Antibody mutations against the U-box domain of Arabidopsis U-box protein 34

The target is the U-box domain of U-box domain-containing protein 34 from Arabidopsis thaliana: RAPSHYFCPILREIMEEPEIAADGFTYERKAILAWLEKHNISPVTRQKLDHFKLTPNHTLRSAIRDWKSRVRFS

The starting antibody Fv, numbered sequentially along each chain, is: VH: QVQLVQSGAEVKKPGASVKVSCKAFGYSLFFYYVHWVRQAPGQGLEWVGWILFELDYKNYAQKFQGRVTMTRDTSISTAYMELSRLRSDDTAVYYCAREEIGQDYMDIWGQGTMVTVSS VL: DIQMTQSPSSVSASVGDRVTIACRASESVYNYLNWYQQRPGKAPQLLIYAASSLQSGVPSRFSGSGSGTDFTLTINSLQPEDFATYYCQQAGGANSTFGGGTKLEIK

Predicted starting complex, target first:
Amino acid sequence: RAPSHYFCPILREIMEEPEIAADGFTYERKAILAWLEKHNISPVTRQKLDHFKLTPNHTLRSAIRDWKSRVRFS
Amino acid sequence: QVQLVQSGAEVKKPGASVKVSCKAFGYSLFFYYVHWVRQAPGQGLEWVGWILFELDYKNYAQKFQGRVTMTRDTSISTAYMELSRLRSDDTAVYYCAREEIGQDYMDIWGQGTMVTVSS
Amino acid sequence: DIQMTQSPSSVSASVGDRVTIACRASESVYNYLNWYQQRPGKAPQLLIYAASSLQSGVPSRFSGSGSGTDFTLTINSLQPEDFATYYCQQAGGANSTFGGGTKLEIK
């Protein structure tokens, strides 16, 4: 089983393109983009987001890809 | 007053489809997943899947892939579960239940919908 | 899929007794483990979430413990309304799985 923080908080799928939002949580890029097209509030905290800028979470993306590689070969 | 109200009992023949509805009263399902969970007579609970109400994303248990479709209508705060190619072992009470994003538990359940599949 | 095994499958007990119900996951679910009560003819109701947190309105005689793979629901001083079936549920991932249930019957 993958660590829980590898899963998108709103899709509950292992992330391919993890992005950090203004609330400090990391989401699947497509999901948080679709959310921000409709809403200016955090899907997790329910509070208004300070901005809509998304930042790639490169460390988490690498960790997820490394984990997938190990699971495939064990 | 927070409620999930489901559609009434259904009797179907093998090979048919059934569509069960689950309507939220007094609130919006905006920040919620709607889960579907079934229970065959005398048996335990079996998770069918969930739909993320606002974004229309779905996830189904492997057993139901290809036979279940979950949809929703945001204008009437209603979620739907359709199960196709029914067989006798699909006879069960089907529950909807809500889960708020970030909570990881189902706090409010519908009353259940009995689906009977018989020839 | 994560397998959830409950034991015992049934238990007979008297009002006032203490009952312990076990739930084991096939792999770590951390603390993402919930307990539900189902009275005959009724929908399930949440009792405990995050392994040990009591849902609002649930009597303090219910408690949950454990983490990882091994979890316990304890009911202290059973009341007549506690005779029901109890289910554990793993959560926090894309899929969810229920245990097979434990039926608590009056002795």
């Amino acid at each position: 089983r993958a660590p829980s923080h590898y899963f998108c908080p709103i899709l509950r799928e292992i992330m391919e393109e993890p992005e950090i939002a203004a609330d400090g949580f990391t989401y699947e890029r497509k999901a948080i983009l679709a959310w921000l097209e409709k809403h200016n509030i955090s899907p997790v905290t329910r509070q208004k987001l300070d901005h809509f800028k998304l930042t790639p979470n490169h460390t988490l993306r690498s960790a997820i890809r490394d984990w997938k590689s190990r699971v495939r070969f064990s | 007053q927070v409620q999930l109200v489901q559609s009434g009992a259904e009797v179907k023949k093998p090979g048919a489809s059934v569509k069960v509805s689950c309507k939220a009263f007094g609130y919006s399902l905006f920040f919620y997943y709607v889960h579907w969970v079934r229970q065959a007579p005398g048996q335990g609970l079996e998770w069918v899947g969930w739909i993320l109400f606002e974004l229309d994303y779905k996830n189904y248990a492997q057993k139901f892939q290809g036979r279940v479709t979950m949809t929703r209508d945001t204008s009437i705060s209603t979620a739907y579960m359709e199960l196709s190619r029914l067989r006798s072992d699909d006879t069960a009470v089907y529950y909807c239940a809500r889960e708020e994003i970030g909570q990881d538990y189902m706090d409010i359940w519908g009353q259940g919908t009995m689906v009977t599949v018989s020839s | 899929d994560i397998q959830m095994t409950q034991s015992p499958s049934s238990v007979s007990a008297s009002v006032g007794d203490r009952v312990t119900i076990a739930c084991r996951a096939s792999e770590s679910v951390y603390n993402y483990l919930n307990w539900y009560q189902q009275r005959p003819g009724k929908a399930p109701q949440l009792l405990i979430y995050a392994a040990s947190s009591l849902q609002s309105g649930v009597p303090s005689r219910f408690s949950g413990s454990g983490s990882g793979t091994d979890f316990t629901l304890t009911i202290n001083s059973l009341q007549p309304e506690d005779f029901a079936t109890y289910y554990c549920q793993q959560a926090g991932g894309a899929n969810s799985t229920f245990g097979g249930g434990t039926k608590l019957e009056i002795k």

Every structure and binding effect here comes from computation, and none has been measured.

What happens when heavy-chain Y33G, L55A and E100L are made together? The design comes out far behind in the prediction and cannot be placed reliably on the target. Beforehand, Y33 hydrogen-bonds to target R12 and the backbone of P9 and I10, L55 rests on target A34 and W35, and E100 forms a salt bridge with target R46. This step cannot separate the three effects, and the starting design remains the baseline.

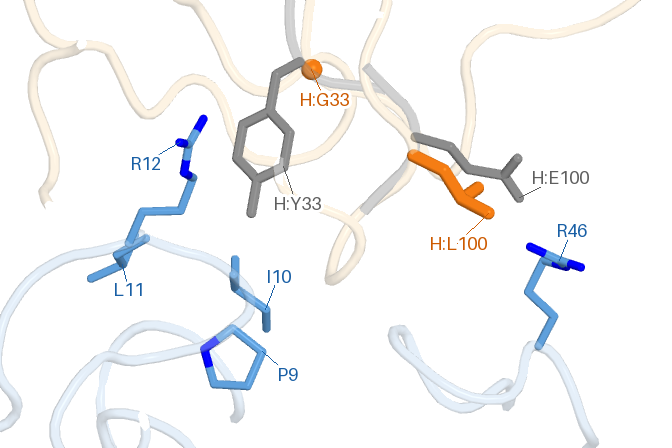
Heavy-chain Y33G and E100L near target P9, I10, R12 and R46, with old side chains gray, new ones orange and target residues blue. In every panel, a dashed line is a polar contact in that particular model; the text follows the consensus of the predictions, so the two can differ.

How does heavy-chain Y57W fare? It is level with the baseline in the prediction and is not kept. Tyrosine lies against target L11, while the larger tryptophan also reaches K30 and A31, with no evident gain.

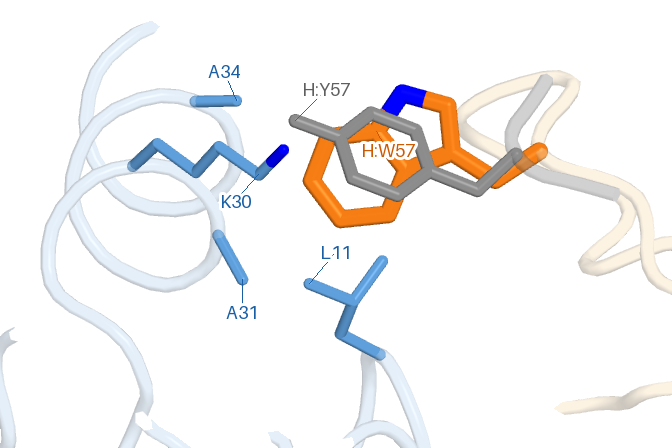
Heavy-chain Y57W beside target L11, K30, A31 and A34.

What about heavy-chain L55I with light-chain S28P and Q90Y? The set is computed to be neutral, so the baseline stands. Isoleucine keeps leucine's contacts with target A34 and W35 and adds A31 on the same helix. Both light-chain positions lose their faint contact with target R1, and heavy-chain W50 comes away from target R12.

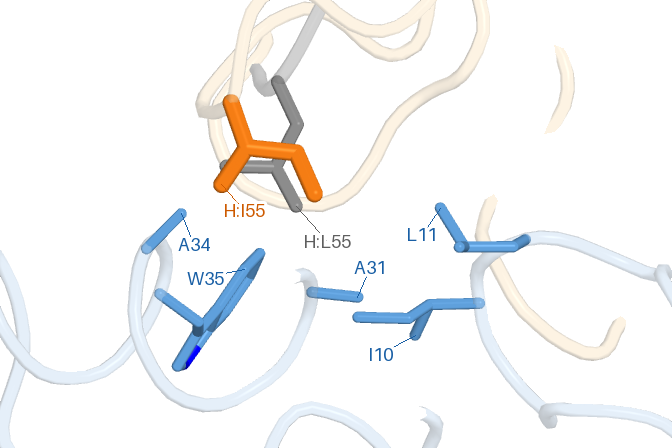
Heavy-chain L55I with target I10, L11, A31, A34 and W35.

What does heavy-chain E100L do alone? This design is predicted to bind far more tightly and becomes the baseline. Leucine still lies against target R46 but gives up the salt bridge. Neighbouring heavy-chain I101 gains contact with target W35 and P43, while heavy-chain F30 leaves W35. Burying a carboxylate costs it its bound water, so a nonpolar side chain may suit this spot better despite the arginine. The loss in the first step now points toward Y33G, L55A or both.

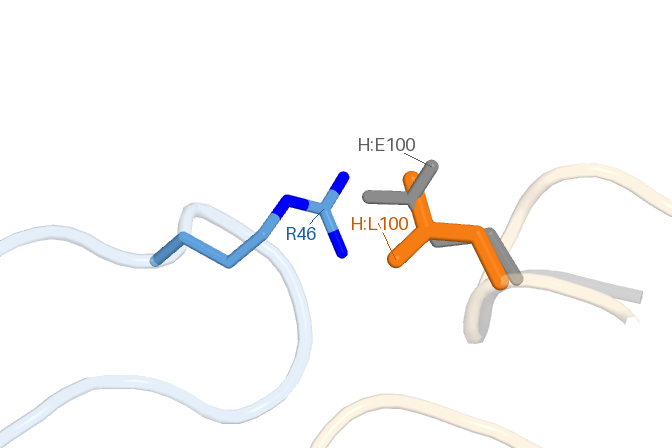
Heavy-chain E100L next to target R46.

What follows from combining heavy-chain E54D, I101D and D104Y? The modelled interface deteriorates sharply, leaving no trustworthy arrangement, and all three are dropped. In the baseline, E54 hydrogen-bonds to target H39 and, through its backbone, to K38. I101 nestles against target I10, W35 and P43, and D104 pairs with target R12. A charge in the nonpolar surroundings of I101 is a plausible cause, but it is not isolated.

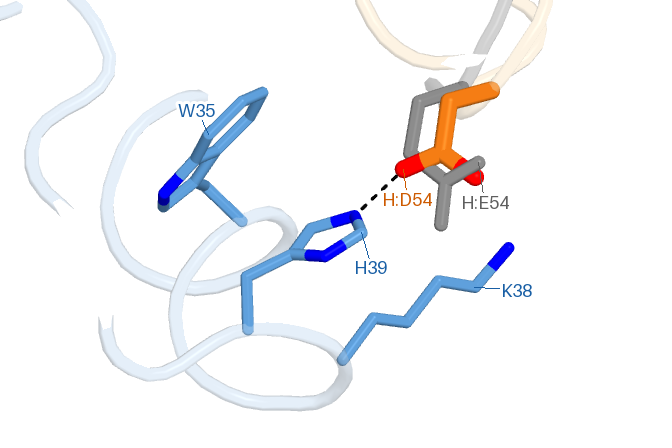
Heavy-chain E54D with target W35, K38 and H39.

Does heavy-chain L52I make a difference? It is inferior by the score, so leucine stays. Leucine touches target I10, whereas isoleucine touches both I10 and L11, and heavy-chain F30 regains target W35. These added contacts do not explain the loss, though branching closer to the backbone may fit less comfortably.

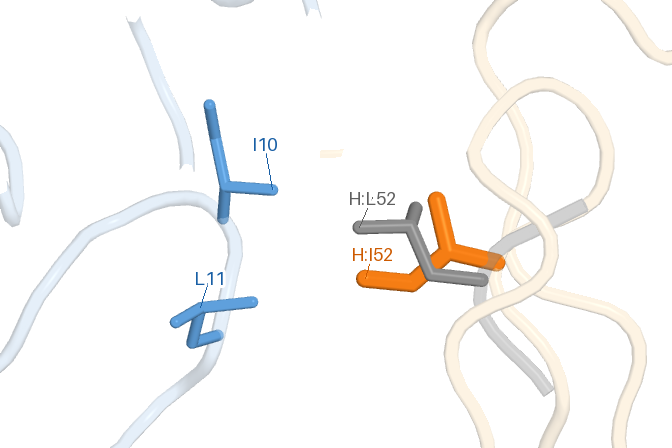
Heavy-chain L52I beside target I10 and L11.

Where does light-chain N95T lead? It comes out ahead in the prediction and joins heavy-chain E100L in the baseline. Neither asparagine nor threonine keeps any lasting contact with the target. An effect on the shape of CDR-L3 is possible, but the contacts offer no explanation.

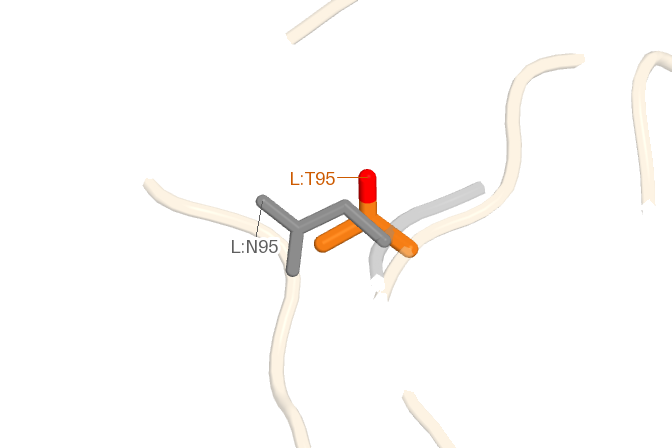
Light-chain N95T, with no target residue near enough to draw.

How does the interface respond to heavy-chain L52K? The mutation is computed to be strongly unfavorable and is discarded. Leucine sits against target I10, and the lysine variant yields no dependable model of the complex. A long, charged side chain is probably hard to accommodate next to that hydrophobic residue.

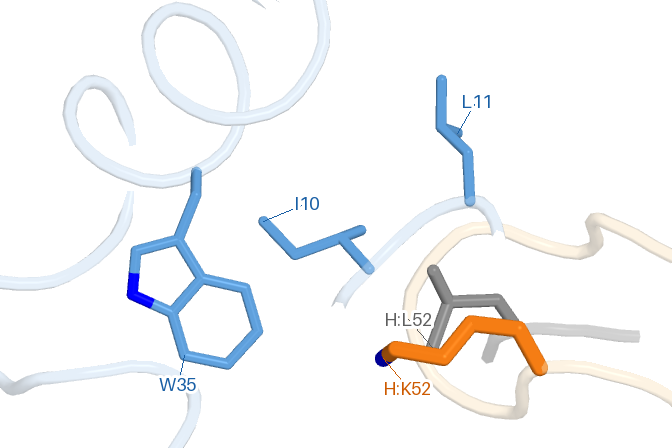
Heavy-chain L52K with target I10, L11 and W35.

What is the effect of heavy-chain E54L? The variant is predicted to bind more weakly, so glutamate stays. Leucine touches target A34 and W35, but the hydrogen bonds to target H39 and K38 are gone. Heavy-chain F30 and F31 also shift toward target K38, with F31 losing target I41 and P43. The polar contacts of E54 may help hold this side of the antibody in register.

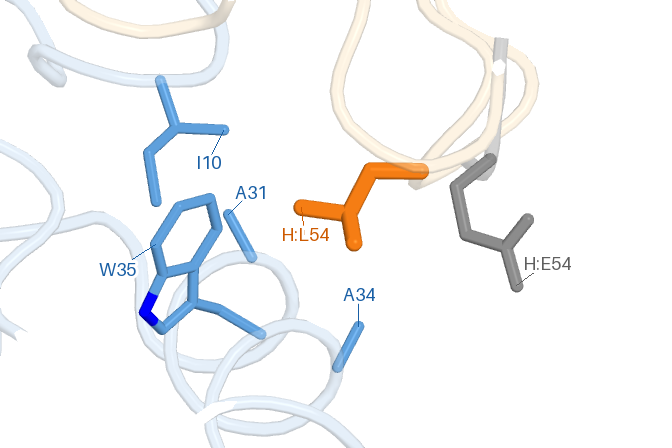
Heavy-chain E54L near target I10, A31, A34 and W35, with the old binder laid onto the new pose.

And heavy-chain E99M? The prediction is essentially unchanged, as is the baseline. Methionine lies along target R12 where glutamate makes a salt bridge, and heavy-chain Y33 loses its hydrogen bond to that arginine. Heavy-chain W50 and Y57 gain contacts with target L11 and I10 respectively, while heavy-chain L52 loses I10. The gains and losses may roughly cancel.

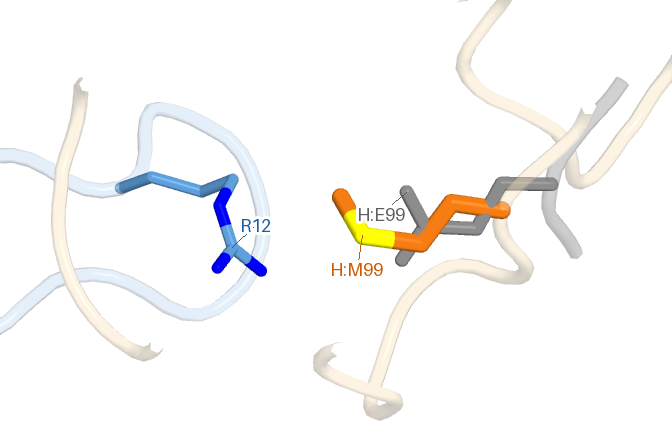
Heavy-chain E99M next to target R12.

Does light-chain V29I matter? It ties with the baseline by the score and is left out. Neither side chain engages the target consistently, so the extra carbon has no obvious way to contribute.

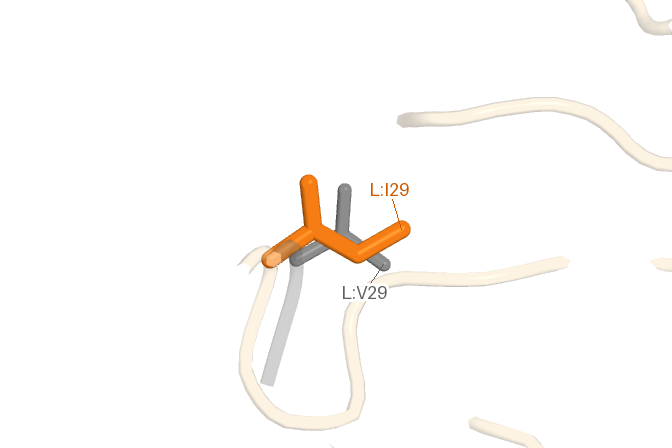
Light-chain V29I, with no target residue within drawing distance.

What happens when heavy-chain L100E puts the glutamate back? The design falls far behind in the prediction, and leucine is retained. The salt bridge to target R46 returns, but heavy-chain I101 loses target P43 and heavy-chain E54 loses its hold on target K38. Both directions of this swap agree, suggesting that the ion pair costs more than it provides.

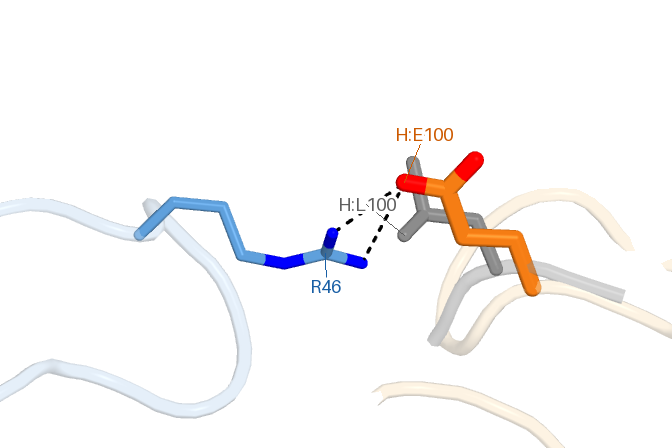
Heavy-chain L100E next to target R46.

How does heavy-chain F30Y compare? It is computed to be neutral and is not adopted. Either ring rests against target H39, and the added hydroxyl picks up no hydrogen bond to the target.

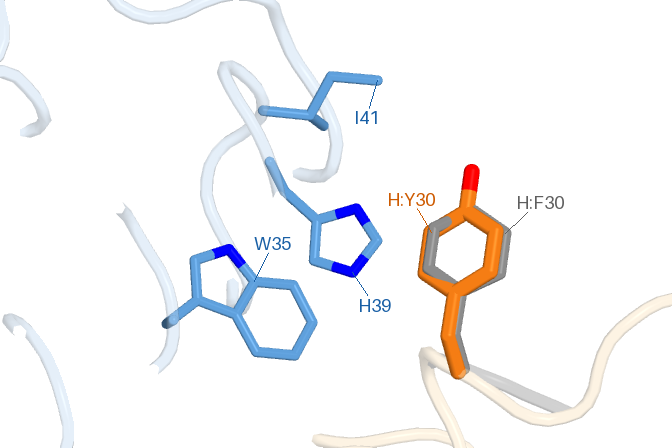
Heavy-chain F30Y with target W35, H39 and I41.

What does heavy-chain D104Y do by itself? The modelled interface neither improves nor deteriorates, and aspartate stays. Tyrosine trades the salt bridge with target R12 for packing against it. Light-chain A94 gains a backbone hydrogen bond to R12, heavy-chain W50 loses contact with it, and heavy-chain Y57 gains a hydrogen bond to target E13. The earlier loss with heavy-chain E54D and I101D therefore probably owes more to one or both of those mutations.

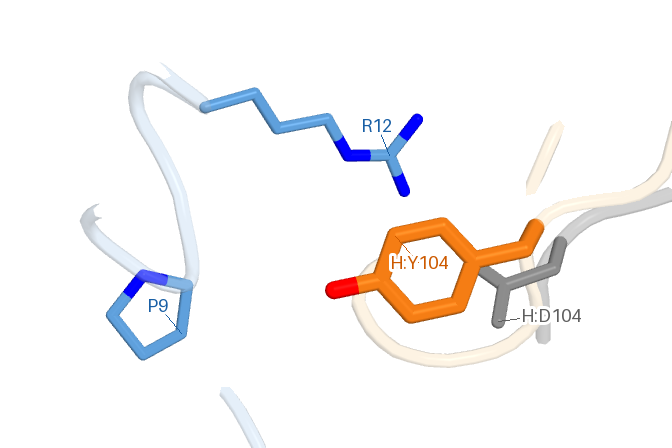
Heavy-chain D104Y beside target P9 and R12.

What comes of heavy-chain Y57K? It is computed to be unfavorable and is set aside. Tyrosine lies against target L11 and E13, while lysine keeps L11 and forms a salt bridge with E13. Light-chain Y30 and Y32 gain contacts at the target's N-terminal end, and heavy-chain L55 loses target A31. Since tryptophan is tolerated here, an aromatic face seems more useful than a complementary charge.

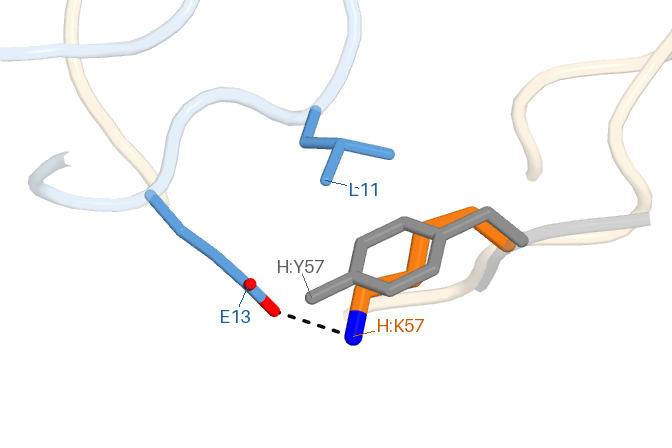
Heavy-chain Y57K with target L11 and E13.

How do heavy-chain F30T, L52N and D56G perform together? They draw level in the prediction, leaving the baseline as it is. Position 30 moves from target H39 to W35, and position 56 has no stable target contact either way. Asparagine replaces leucine's packing against target I10 with a hydrogen bond to its backbone, which may compensate. Heavy-chain E54 switches to a salt bridge with target K38, and heavy-chain Y57 gains target I10 and A31.

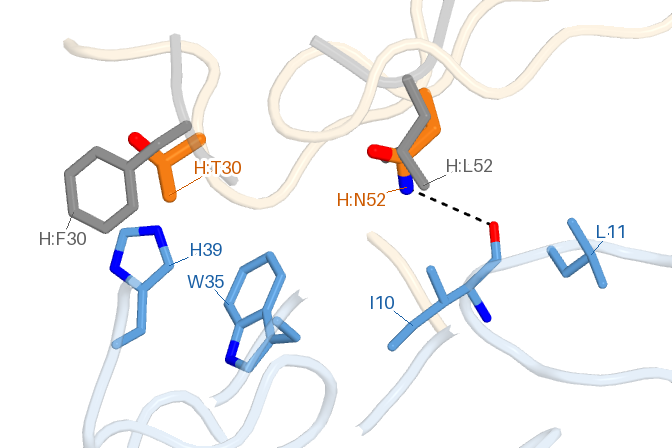
Heavy-chain F30T and L52N with target I10, L11, W35 and H39.

What about heavy-chain F30T and D56G with E99M? The modelled interface improves, and all three enter the baseline. T30 only grazes target W35 and H39, G56 makes no lasting contact, and M99 lies along target R12 in place of the salt bridge. Heavy-chain W50 gains target L11 and heavy-chain Y57 gains I10 and A31, while heavy-chain L52 and L55 lose I10 and A31 respectively. E99M is neutral alone, as are the other two alongside L52N, so no single mutation can take the credit.

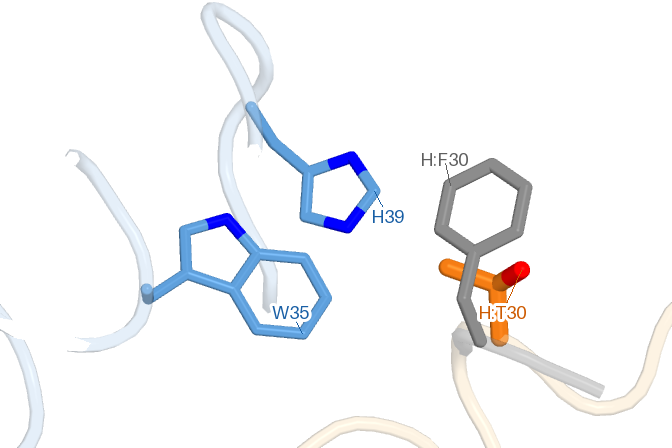
Heavy-chain F30T beside target W35 and H39.

The best design of the series carries heavy-chain F30T, D56G, E99M and E100L with light-chain N95T. Its interface is modelled with confidence, and it is predicted to bind far more tightly than the starting design. Its sequence is: VH: QVQLVQSGAEVKKPGASVKVSCKAFGYSLTFYYVHWVRQAPGQGLEWVGWILFELGYKNYAQKFQGRVTMTRDTSISTAYMELSRLRSDDTAVYYCARMLIGQDYMDIWGQGTMVTVSS VL: DIQMTQSPSSVSASVGDRVTIACRASESVYNYLNWYQQRPGKAPQLLIYAASSLQSGVPSRFSGSGSGTDFTLTINSLQPEDFATYYCQQAGGATSTFGGGTKLEIK

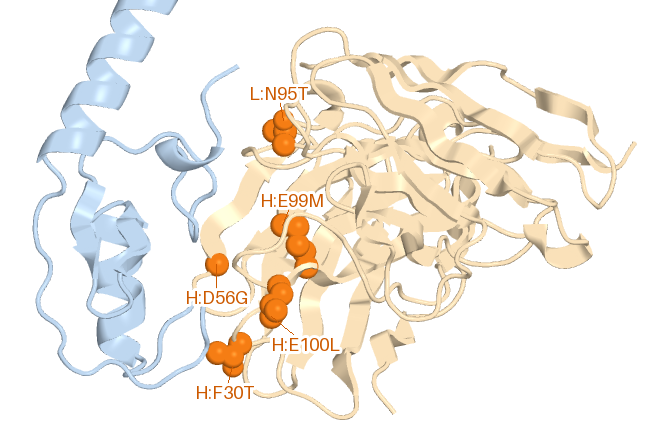
The whole final complex, with the target pale blue, the binder pale orange and side chains that differ from the start as orange spheres.

Against this target, the predictions favor a largely nonpolar heavy-chain surface with a few well-placed polar groups. The clearest preference is leucine over glutamate at heavy-chain 100, against target R46. Nearby, heavy-chain F31 and I101 cover target W35 and P43, while heavy-chain Y33 hydrogen-bonds to the backbone of target P9 and I10, although none of these three is tested alone. Heavy-chain 57 favors an aromatic ring beside target L11, heavy-chain 55 appears to accept leucine or isoleucine against the target helix, and heavy-chain 54 does better with a glutamate bonded to target H39 than with leucine.

Around target R12, either a salt bridge or packing is tolerated at heavy-chain 99 or 104, and the best design uses one of each. Heavy-chain 30 accepts varied side chains, and threonine is favored at light-chain 95 for reasons the contacts do not reveal. The predictions argue against lysine at heavy-chain 52 or 57 and isoleucine at 52. They also disfavor the combinations that shrink heavy-chain Y33 and L55 or put aspartate at heavy-chain 54 and 101. A charged target residue does not necessarily call for the opposite charge: the mutations that add salt bridges to target R46 and E13 both come out behind in the prediction.